# An antibody Fv against a Moorella nucleotidyltransferase domain protein

The starting design was an antibody Fv modelled against a nucleotidyltransferase domain protein from Moorella, with both chains resting on a surface of helices, strands and loops. All structures were computed, and every effect on binding was a judgment of a predicted interface, not a measurement.

Target: MMAAKDLAIARKVKERLTGKIPLYEVRLFGSRARGQASPDSDLDLYLETGPLSREQKRLISEVAWEVGFENDVVIVPLAVNRNEALNGPFSISPLYRSIKKEGIKV

Starting design: VH: DVQLQESGPGLVKPSQSLSLTCSVTGYSITGGYGWNWIRQFPGNKLEWMGYIRSKELIKYNPSLKNRVSITRDTSKNQFFLKLNSVTAEDTARYYCTREYAGFDYWGQGTLVTVSA VL: DIVMTQSQKFMSTSVGDRVSITCKASQNIFNFLAWYQQKPGQSPKLLIYSADLQHTGVPDRFTGSGSGTDFTLTINNMKSEDLADYFCQQGLSLPYTFGAGTKLELK

Numbering is sequential along each chain, and binder residues are marked heavy or light.

Heavy Arg53, Glu99 and Tyr100 gathered around target Trp65, with the arginine also reaching target Val74 and the tyrosine target Glu62. Heavy Ser54, Glu56 and Leu57 met the target loop at Asp72, and heavy Lys59 paired with target Asp40. Light Phe30 and Phe32 covered a hydrophobic patch around target Leu78, while light Tyr49, Asp52 and Leu53 faced the target helix carrying Arg54, Lys57 and Arg58.

## The surroundings of target Trp65 and Phe69

The first variant changed heavy threonine 30 to glutamate and heavy glutamate 99 to tyrosine. Against the target, this made for a far worse predicted binder. Heavy Thr30 had only grazed target Phe69, while heavy Glu99, in CDR-H3, had rested on target Trp65. A ring may have been too bulky there, but the variant could not be placed reliably, so its contacts were unknown.

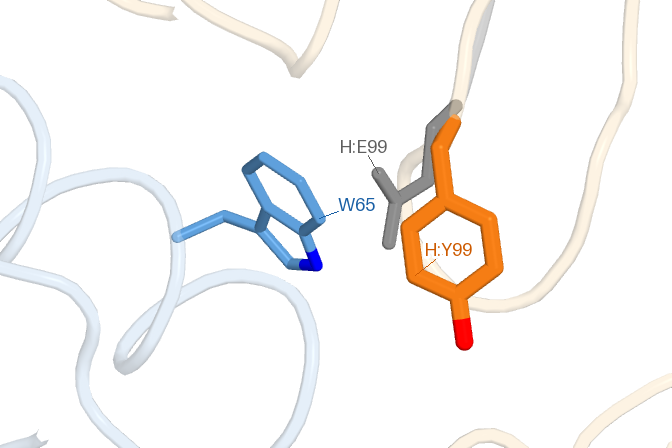
Heavy glutamate 99 to tyrosine beside target Trp65, overlaid on the earlier pose, with the old side chain gray, the new one orange and the target blue. The close-ups each come from a single predicted structure, whose polar contacts are dashed; the text goes by what most predictions agree on, which may be fewer bonds.

Heavy threonine 30 to leucine with heavy arginine 53 to phenylalanine was likely a large setback. Heavy Arg53, in CDR-H2, had lain across target Trp65 and Val74, and no dependable pose emerged for the variant. A rigid ring may have been a poor substitute for a flexible, charged chain.

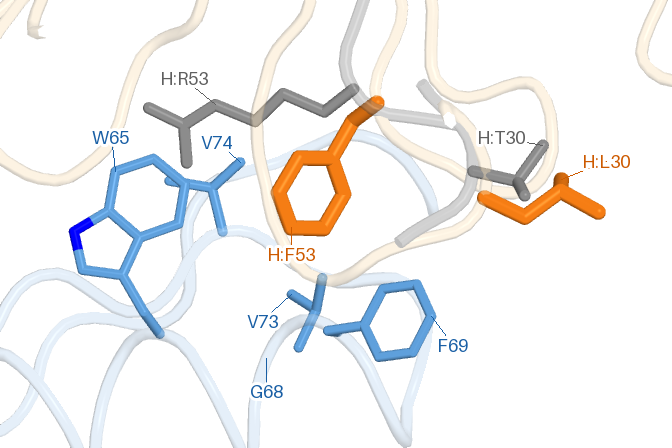
Heavy arginine 53 to phenylalanine and threonine 30 to leucine, near target Trp65, Phe69 and Val74.

Next came heavy arginine 53 to lysine, light phenylalanine 32 to serine and light leucine 92 to methionine; the computed verdict was strongly detrimental. Light Phe32 had covered target Val76, Pro77 and Leu78, a patch that light Leu92 only brushed. Serine plausibly gave up that cover, and lysine lacks arginine's flat end, but the uncertain pose confirmed neither explanation.

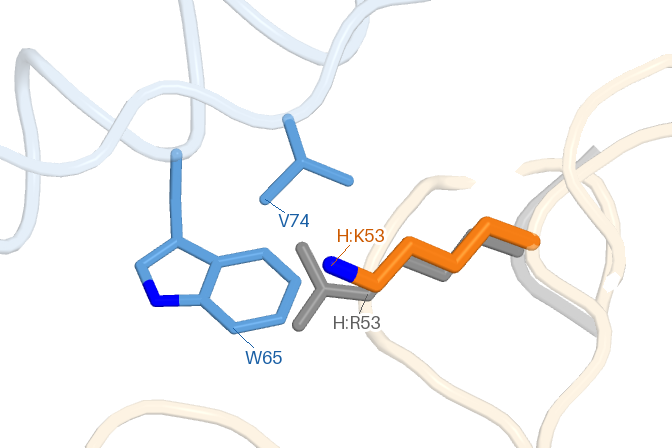
Heavy arginine 53 to lysine, overlaid on the earlier pose with target Trp65 and Val74.

Heavy tyrosine 100 to leucine with light aspartate 52 to asparagine made for a much worse binder in the prediction. The mutations removed a ring lying against target Glu62 and Trp65 and the charge that had paired with target Lys57. Either loss could have mattered, and the new contacts were unresolved.

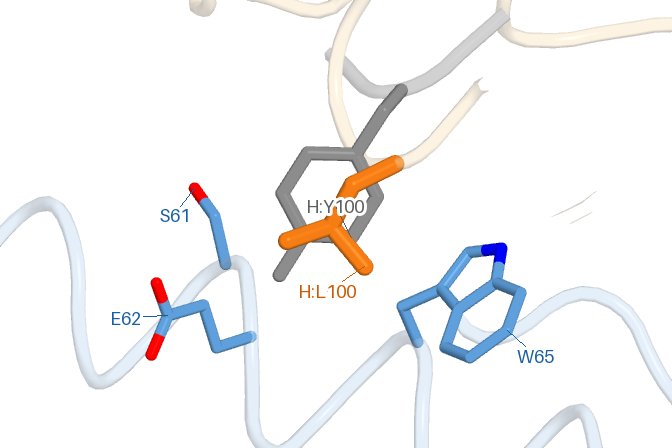
Heavy tyrosine 100 to leucine, with target Ser61, Glu62 and Trp65.

Heavy glycine 31 to valine with heavy arginine 53 to tyrosine was likely a major setback. The glycine had skimmed target Phe69, and a ring again displaced the arginine beside target Trp65. With no trustworthy pose, crowding was only a possible cause.

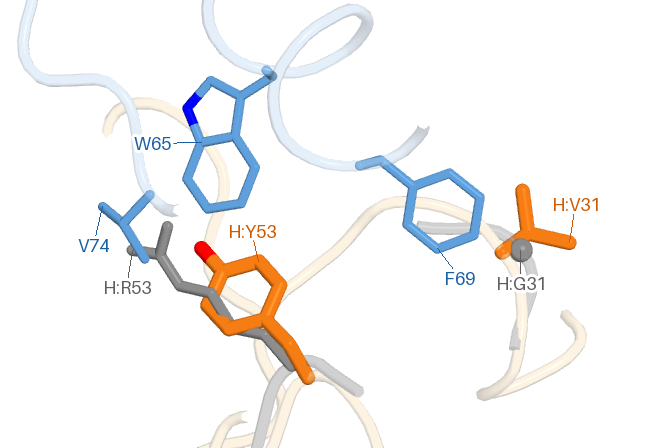
Heavy arginine 53 to tyrosine and glycine 31 to valine, overlaid on the earlier pose with target Trp65, Phe69 and Val74.

For heavy threonine 30 to glutamate, serine 54 to asparagine and tyrosine 100 to histidine, the modelled verdict was severely detrimental. Heavy Ser54 had hydrogen-bonded to target Asp72, a bond that may not tolerate a longer side chain, and histidine offered target Trp65 a smaller ring. The variant's placement remained uncertain.

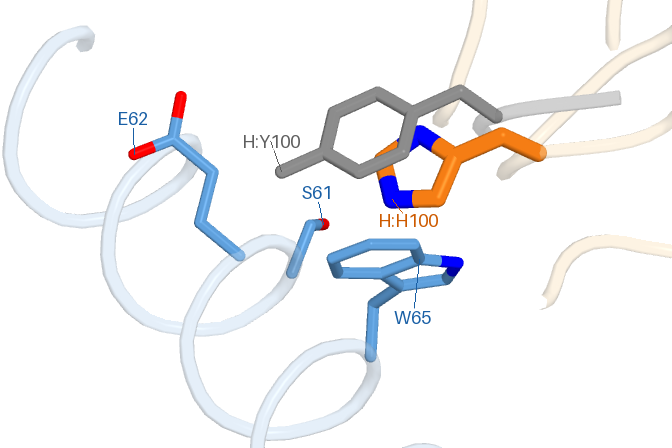
Heavy tyrosine 100 to histidine, with target Ser61, Glu62 and Trp65.

## The target's basic patch and its aspartates

Heavy glycine 32 to arginine with light leucine 53 to tyrosine made for a far poorer predicted binder. The glycine had sat at the edge of target Phe69, and the leucine, in CDR-L2, along target Arg54 and Lys57. Both replacements added bulk that may not have fitted, though no reliable pose showed this.

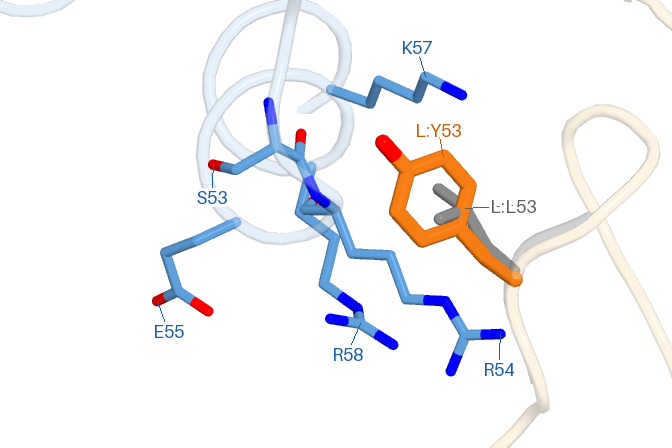
Light leucine 53 to tyrosine, overlaid on the earlier pose with target Arg54, Lys57 and Arg58.

Heavy tyrosine 33 to tryptophan with heavy lysine 59 to arginine was likely a severe setback. Heavy Tyr33 had scarcely met target Trp65, whereas heavy Lys59 had held target Asp40 by a salt bridge and a hydrogen bond to its backbone. Arginine preserves the charge, which cast suspicion on the larger ring, but the complex was too uncertain to tell.

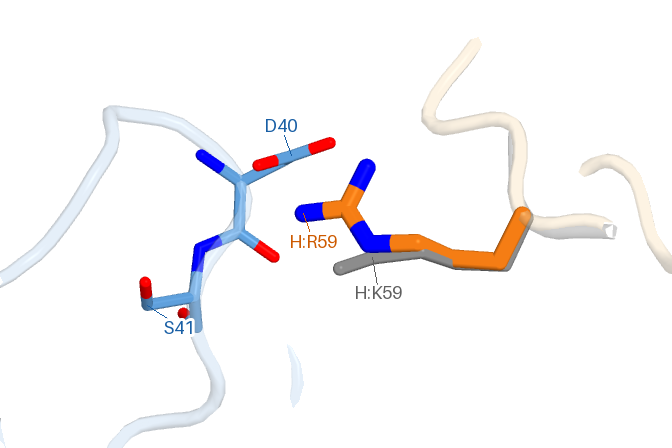
Heavy lysine 59 to arginine, overlaid on the earlier pose with target Asp40 and Ser41.

The following variant took heavy leucine 57 to histidine and heavy glutamate 99 to leucine; the predicted verdict was strongly detrimental. Heavy Leu57 had nestled against target Asp72 and Val73. Losing that fit, or the polar group beside target Trp65, might explain why no convincing pose formed.

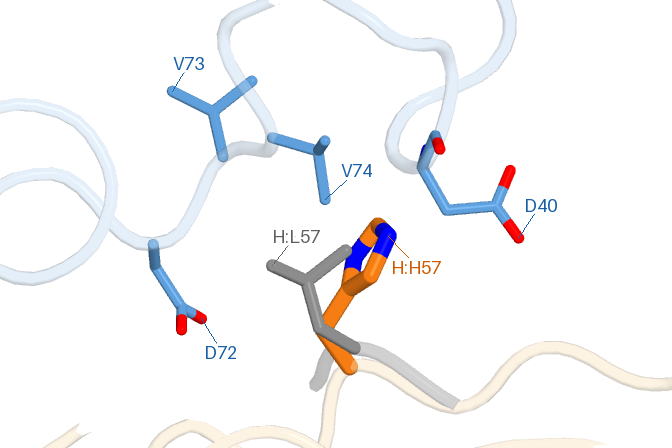
Heavy leucine 57 to histidine, overlaid on the earlier pose with target Asp40, Asp72, Val73 and Val74.

Heavy arginine 53 to leucine with light leucine 92 to phenylalanine made for a much worse modelled binder. It shortened the side chain spanning target Trp65 and Val74 and enlarged one bordering target Val76 and Leu78. New contacts could not be assigned, but hydrophobicity alone seemed not to replace the arginine.

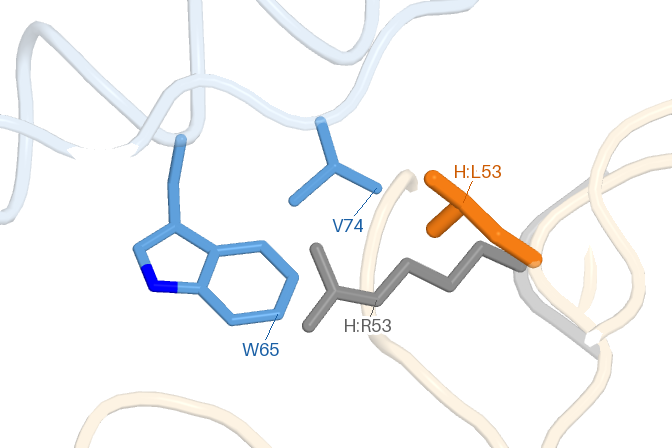
Heavy arginine 53 to leucine, overlaid on the earlier pose with target Trp65 and Val74.

## CDR-H2 and CDR-H3

Heavy glutamate 56 to arginine with heavy glutamate 99 to glutamine was likely an improvement. Heavy Arg56 touched target Asp72 more lightly than the glutamate had, and heavy Gln99 stayed against target Trp65, so added contact did not explain the gain. Removing negative charge opposite an acidic surface may have eased repulsion. Both mutations were carried forward in place of the starting design.

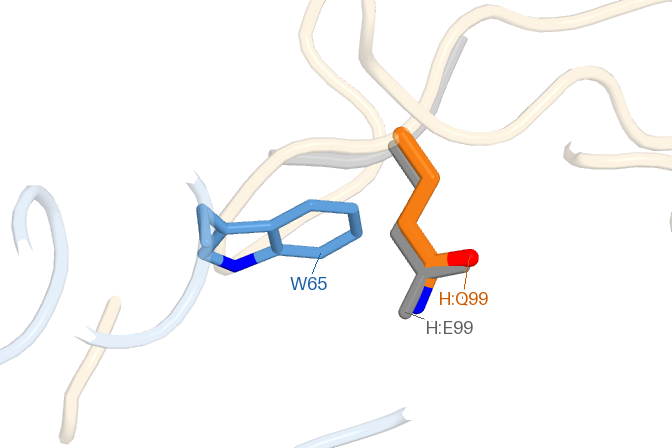
Heavy glutamate 99 to glutamine, with target Trp65.

Heavy lysine 59 to arginine and heavy alanine 101 to proline were then added; the computed verdict was beneficial. Heavy Arg59 kept the lysine's bonds to target Asp40, and heavy Pro101 pressed against target Trp65, which alanine had hardly reached. Hydrogen bonds appeared from the heavy Gly32 backbone to target Trp65 and from heavy Tyr100 to target Glu66, although heavy Arg53 left target Val74 and light Tyr49 released target Arg58. Proline may have filled a gap and stiffened the loop, but it was not tested alone. This became the best design so far.

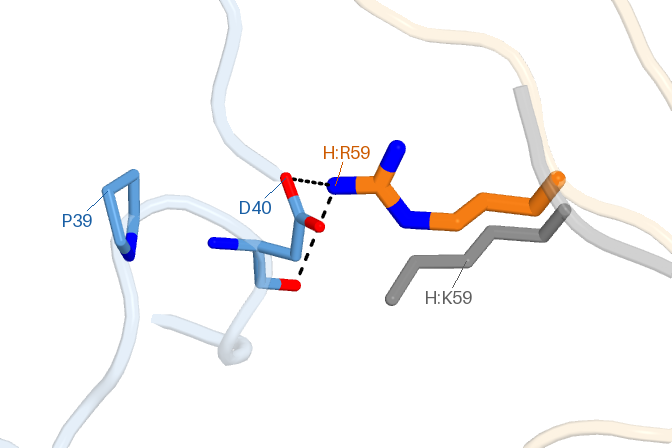
Heavy lysine 59 to arginine, with target Pro39 and Asp40.

On that background, heavy glycine 34 to aspartate, serine 54 to glycine and leucine 57 to threonine made for a far worse predicted binder. Heavy Gly54 lost the hydrogen bond to target Asp72, heavy Thr57 abandoned target Asp72, Val73 and Val74 for Asp40, and heavy Asp34 merely grazed target Val74. A salt bridge that heavy Arg56 had by then formed with target Asp72 also broke. The loosened hold on this loop probably outweighed the new contacts.

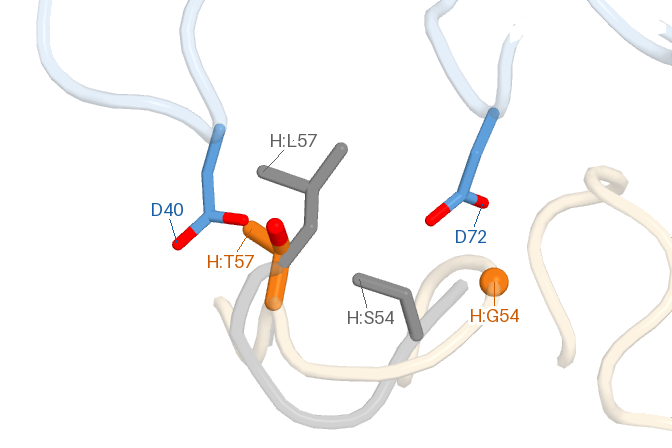
Heavy leucine 57 to threonine and serine 54 to glycine near target Asp40 and Asp72, with the old binder overlaid on the new pose.

Heavy tyrosine 51 to phenylalanine, leucine 57 to aspartate and arginine 59 to proline together were likely a large setback. Heavy Tyr51 had only brushed target Val74. The other mutations put an acid near target Asp72 and removed the partner of target Asp40, suggesting a charge mismatch, although the pose was unreliable.

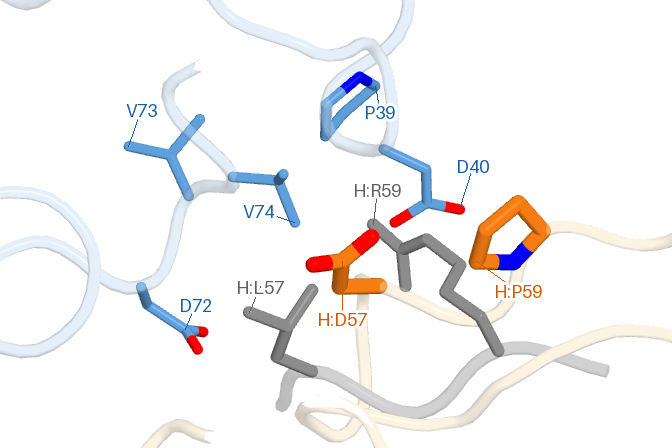
Heavy leucine 57 to aspartate and arginine 59 to proline, with target Asp40, Asp72, Val73 and Val74.

For heavy tyrosine 51 to aspartate, lysine 55 to glutamate and tyrosine 100 to arginine, the modelled verdict was beneficial. Heavy Arg100 stayed on target Trp65 and traded the tyrosine's hydrogen bond to target Glu66 for a salt bridge with target Glu62. Neither new acid made steady target contact, so that bridge was a plausible, unisolated cause. Heavy Arg53 and Arg59 also gained contact with target Val74, while heavy Arg59 eased off target Asp40 and heavy Gly32 lost its bond to target Trp65. All three mutations joined the best design so far.

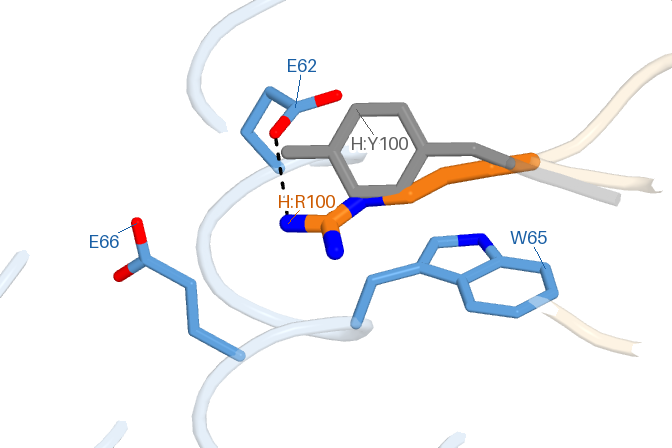
Heavy tyrosine 100 to arginine, with target Glu62, Trp65 and Glu66.

## Along the target helix from Phe69 to Arg54

Heavy arginine 53 to valine with light leucine 92 to isoleucine made for a worse predicted binder. Valine kept contact with target Phe69 but no longer reached Trp65 or Val74, while light Ile92 remained peripheral. The lost reach seemed the likelier cause, and a new salt bridge from heavy Arg100 to target Glu66 did not compensate.

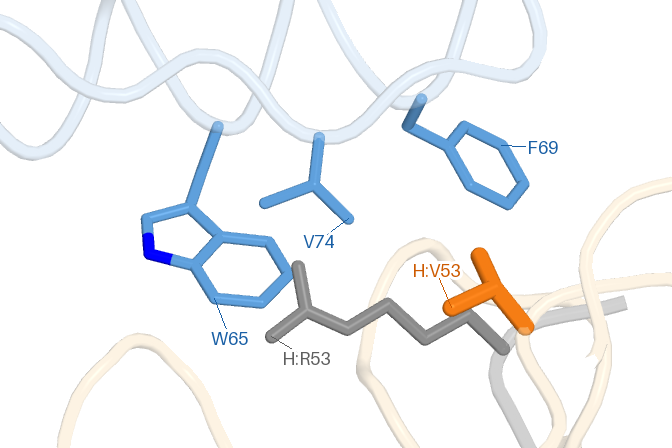
Heavy arginine 53 to valine, with target Trp65, Phe69 and Val74.

Heavy arginine 100 to isoleucine, with light tyrosine 49 and light leucine 53 both to aspartate, was likely a major setback. Heavy Ile100 lost the bridge to target Glu62 and most contact with Trp65. Light Asp49, in the framework, dropped the tyrosine's hydrogen bond to target Arg58. Light Asp53 paired with that arginine but gave up the leucine's packing along the helix, and light Asp52 lost its bridge to target Lys57. Complementary charge apparently could not repay these losses.

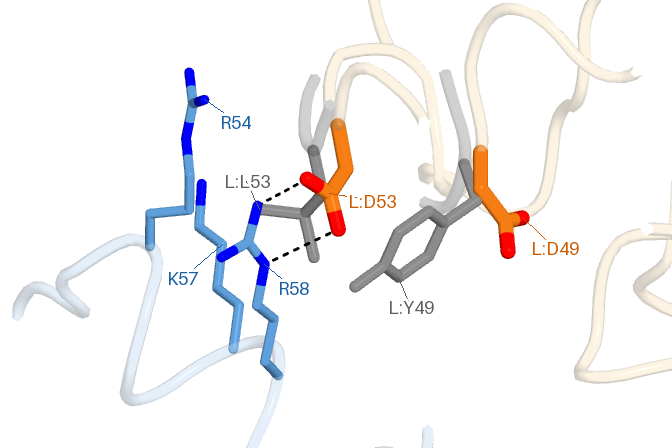
Light leucine 53 to aspartate and tyrosine 49 to aspartate, with target Arg54, Lys57 and Arg58.

## The whole interface

The best design overall carried heavy Asp51, Glu55, Arg56, Arg59, Gln99, Arg100 and Pro101, with the light chain unchanged. It was predicted to bind far better than the start, with a confidently modelled interface.

Final design: VH: DVQLQESGPGLVKPSQSLSLTCSVTGYSITGGYGWNWIRQFPGNKLEWMGDIRSERLIRYNPSLKNRVSITRDTSKNQFFLKLNSVTAEDTARYYCTRQRPGFDYWGQGTLVTVSA VL: DIVMTQSQKFMSTSVGDRVSITCKASQNIFNFLAWYQQKPGQSPKLLIYSADLQHTGVPDRFTGSGSGTDFTLTINNMKSEDLADYFCQQGLSLPYTFGAGTKLELK

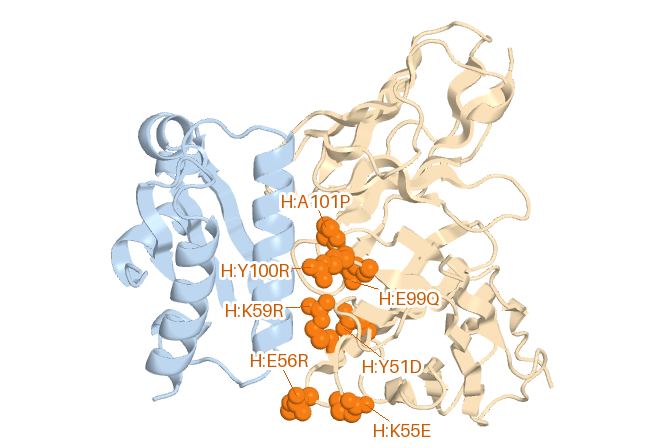
The final complex, with the target pale blue, the binder pale orange and side chains that differ from the start as orange spheres.

The predictions favored surrounding target Trp65 with heavy Arg53, Gln99, Arg100 and Pro101: long side chains with polar ends, beside a compact ring. They also favored positive charge facing the target's acids, with heavy Arg100 at Glu62 and heavy Arg56 at Asp72. Around that aspartate, the preferred design kept a small hydrogen-bond donor at heavy 54 and an aliphatic side chain at heavy 57, with heavy Arg59 against target Val74. On the light chain, it retained aromatic Phe30 and Phe32 over the hydrophobic patch, though the former was never varied, and met the basic patch with the hydroxyl of Tyr49, the charge of Asp52 and the packing of Leu53.

The predictions disfavored variants that replaced heavy Arg53, Ser54 or Leu57, put branched hydrophobic residues at heavy 99 or 100, enlarged residues in CDR-H1, or exchanged light-chain packing for small polar groups. Because every variant combined mutations, these preferences remained inferences about individual positions.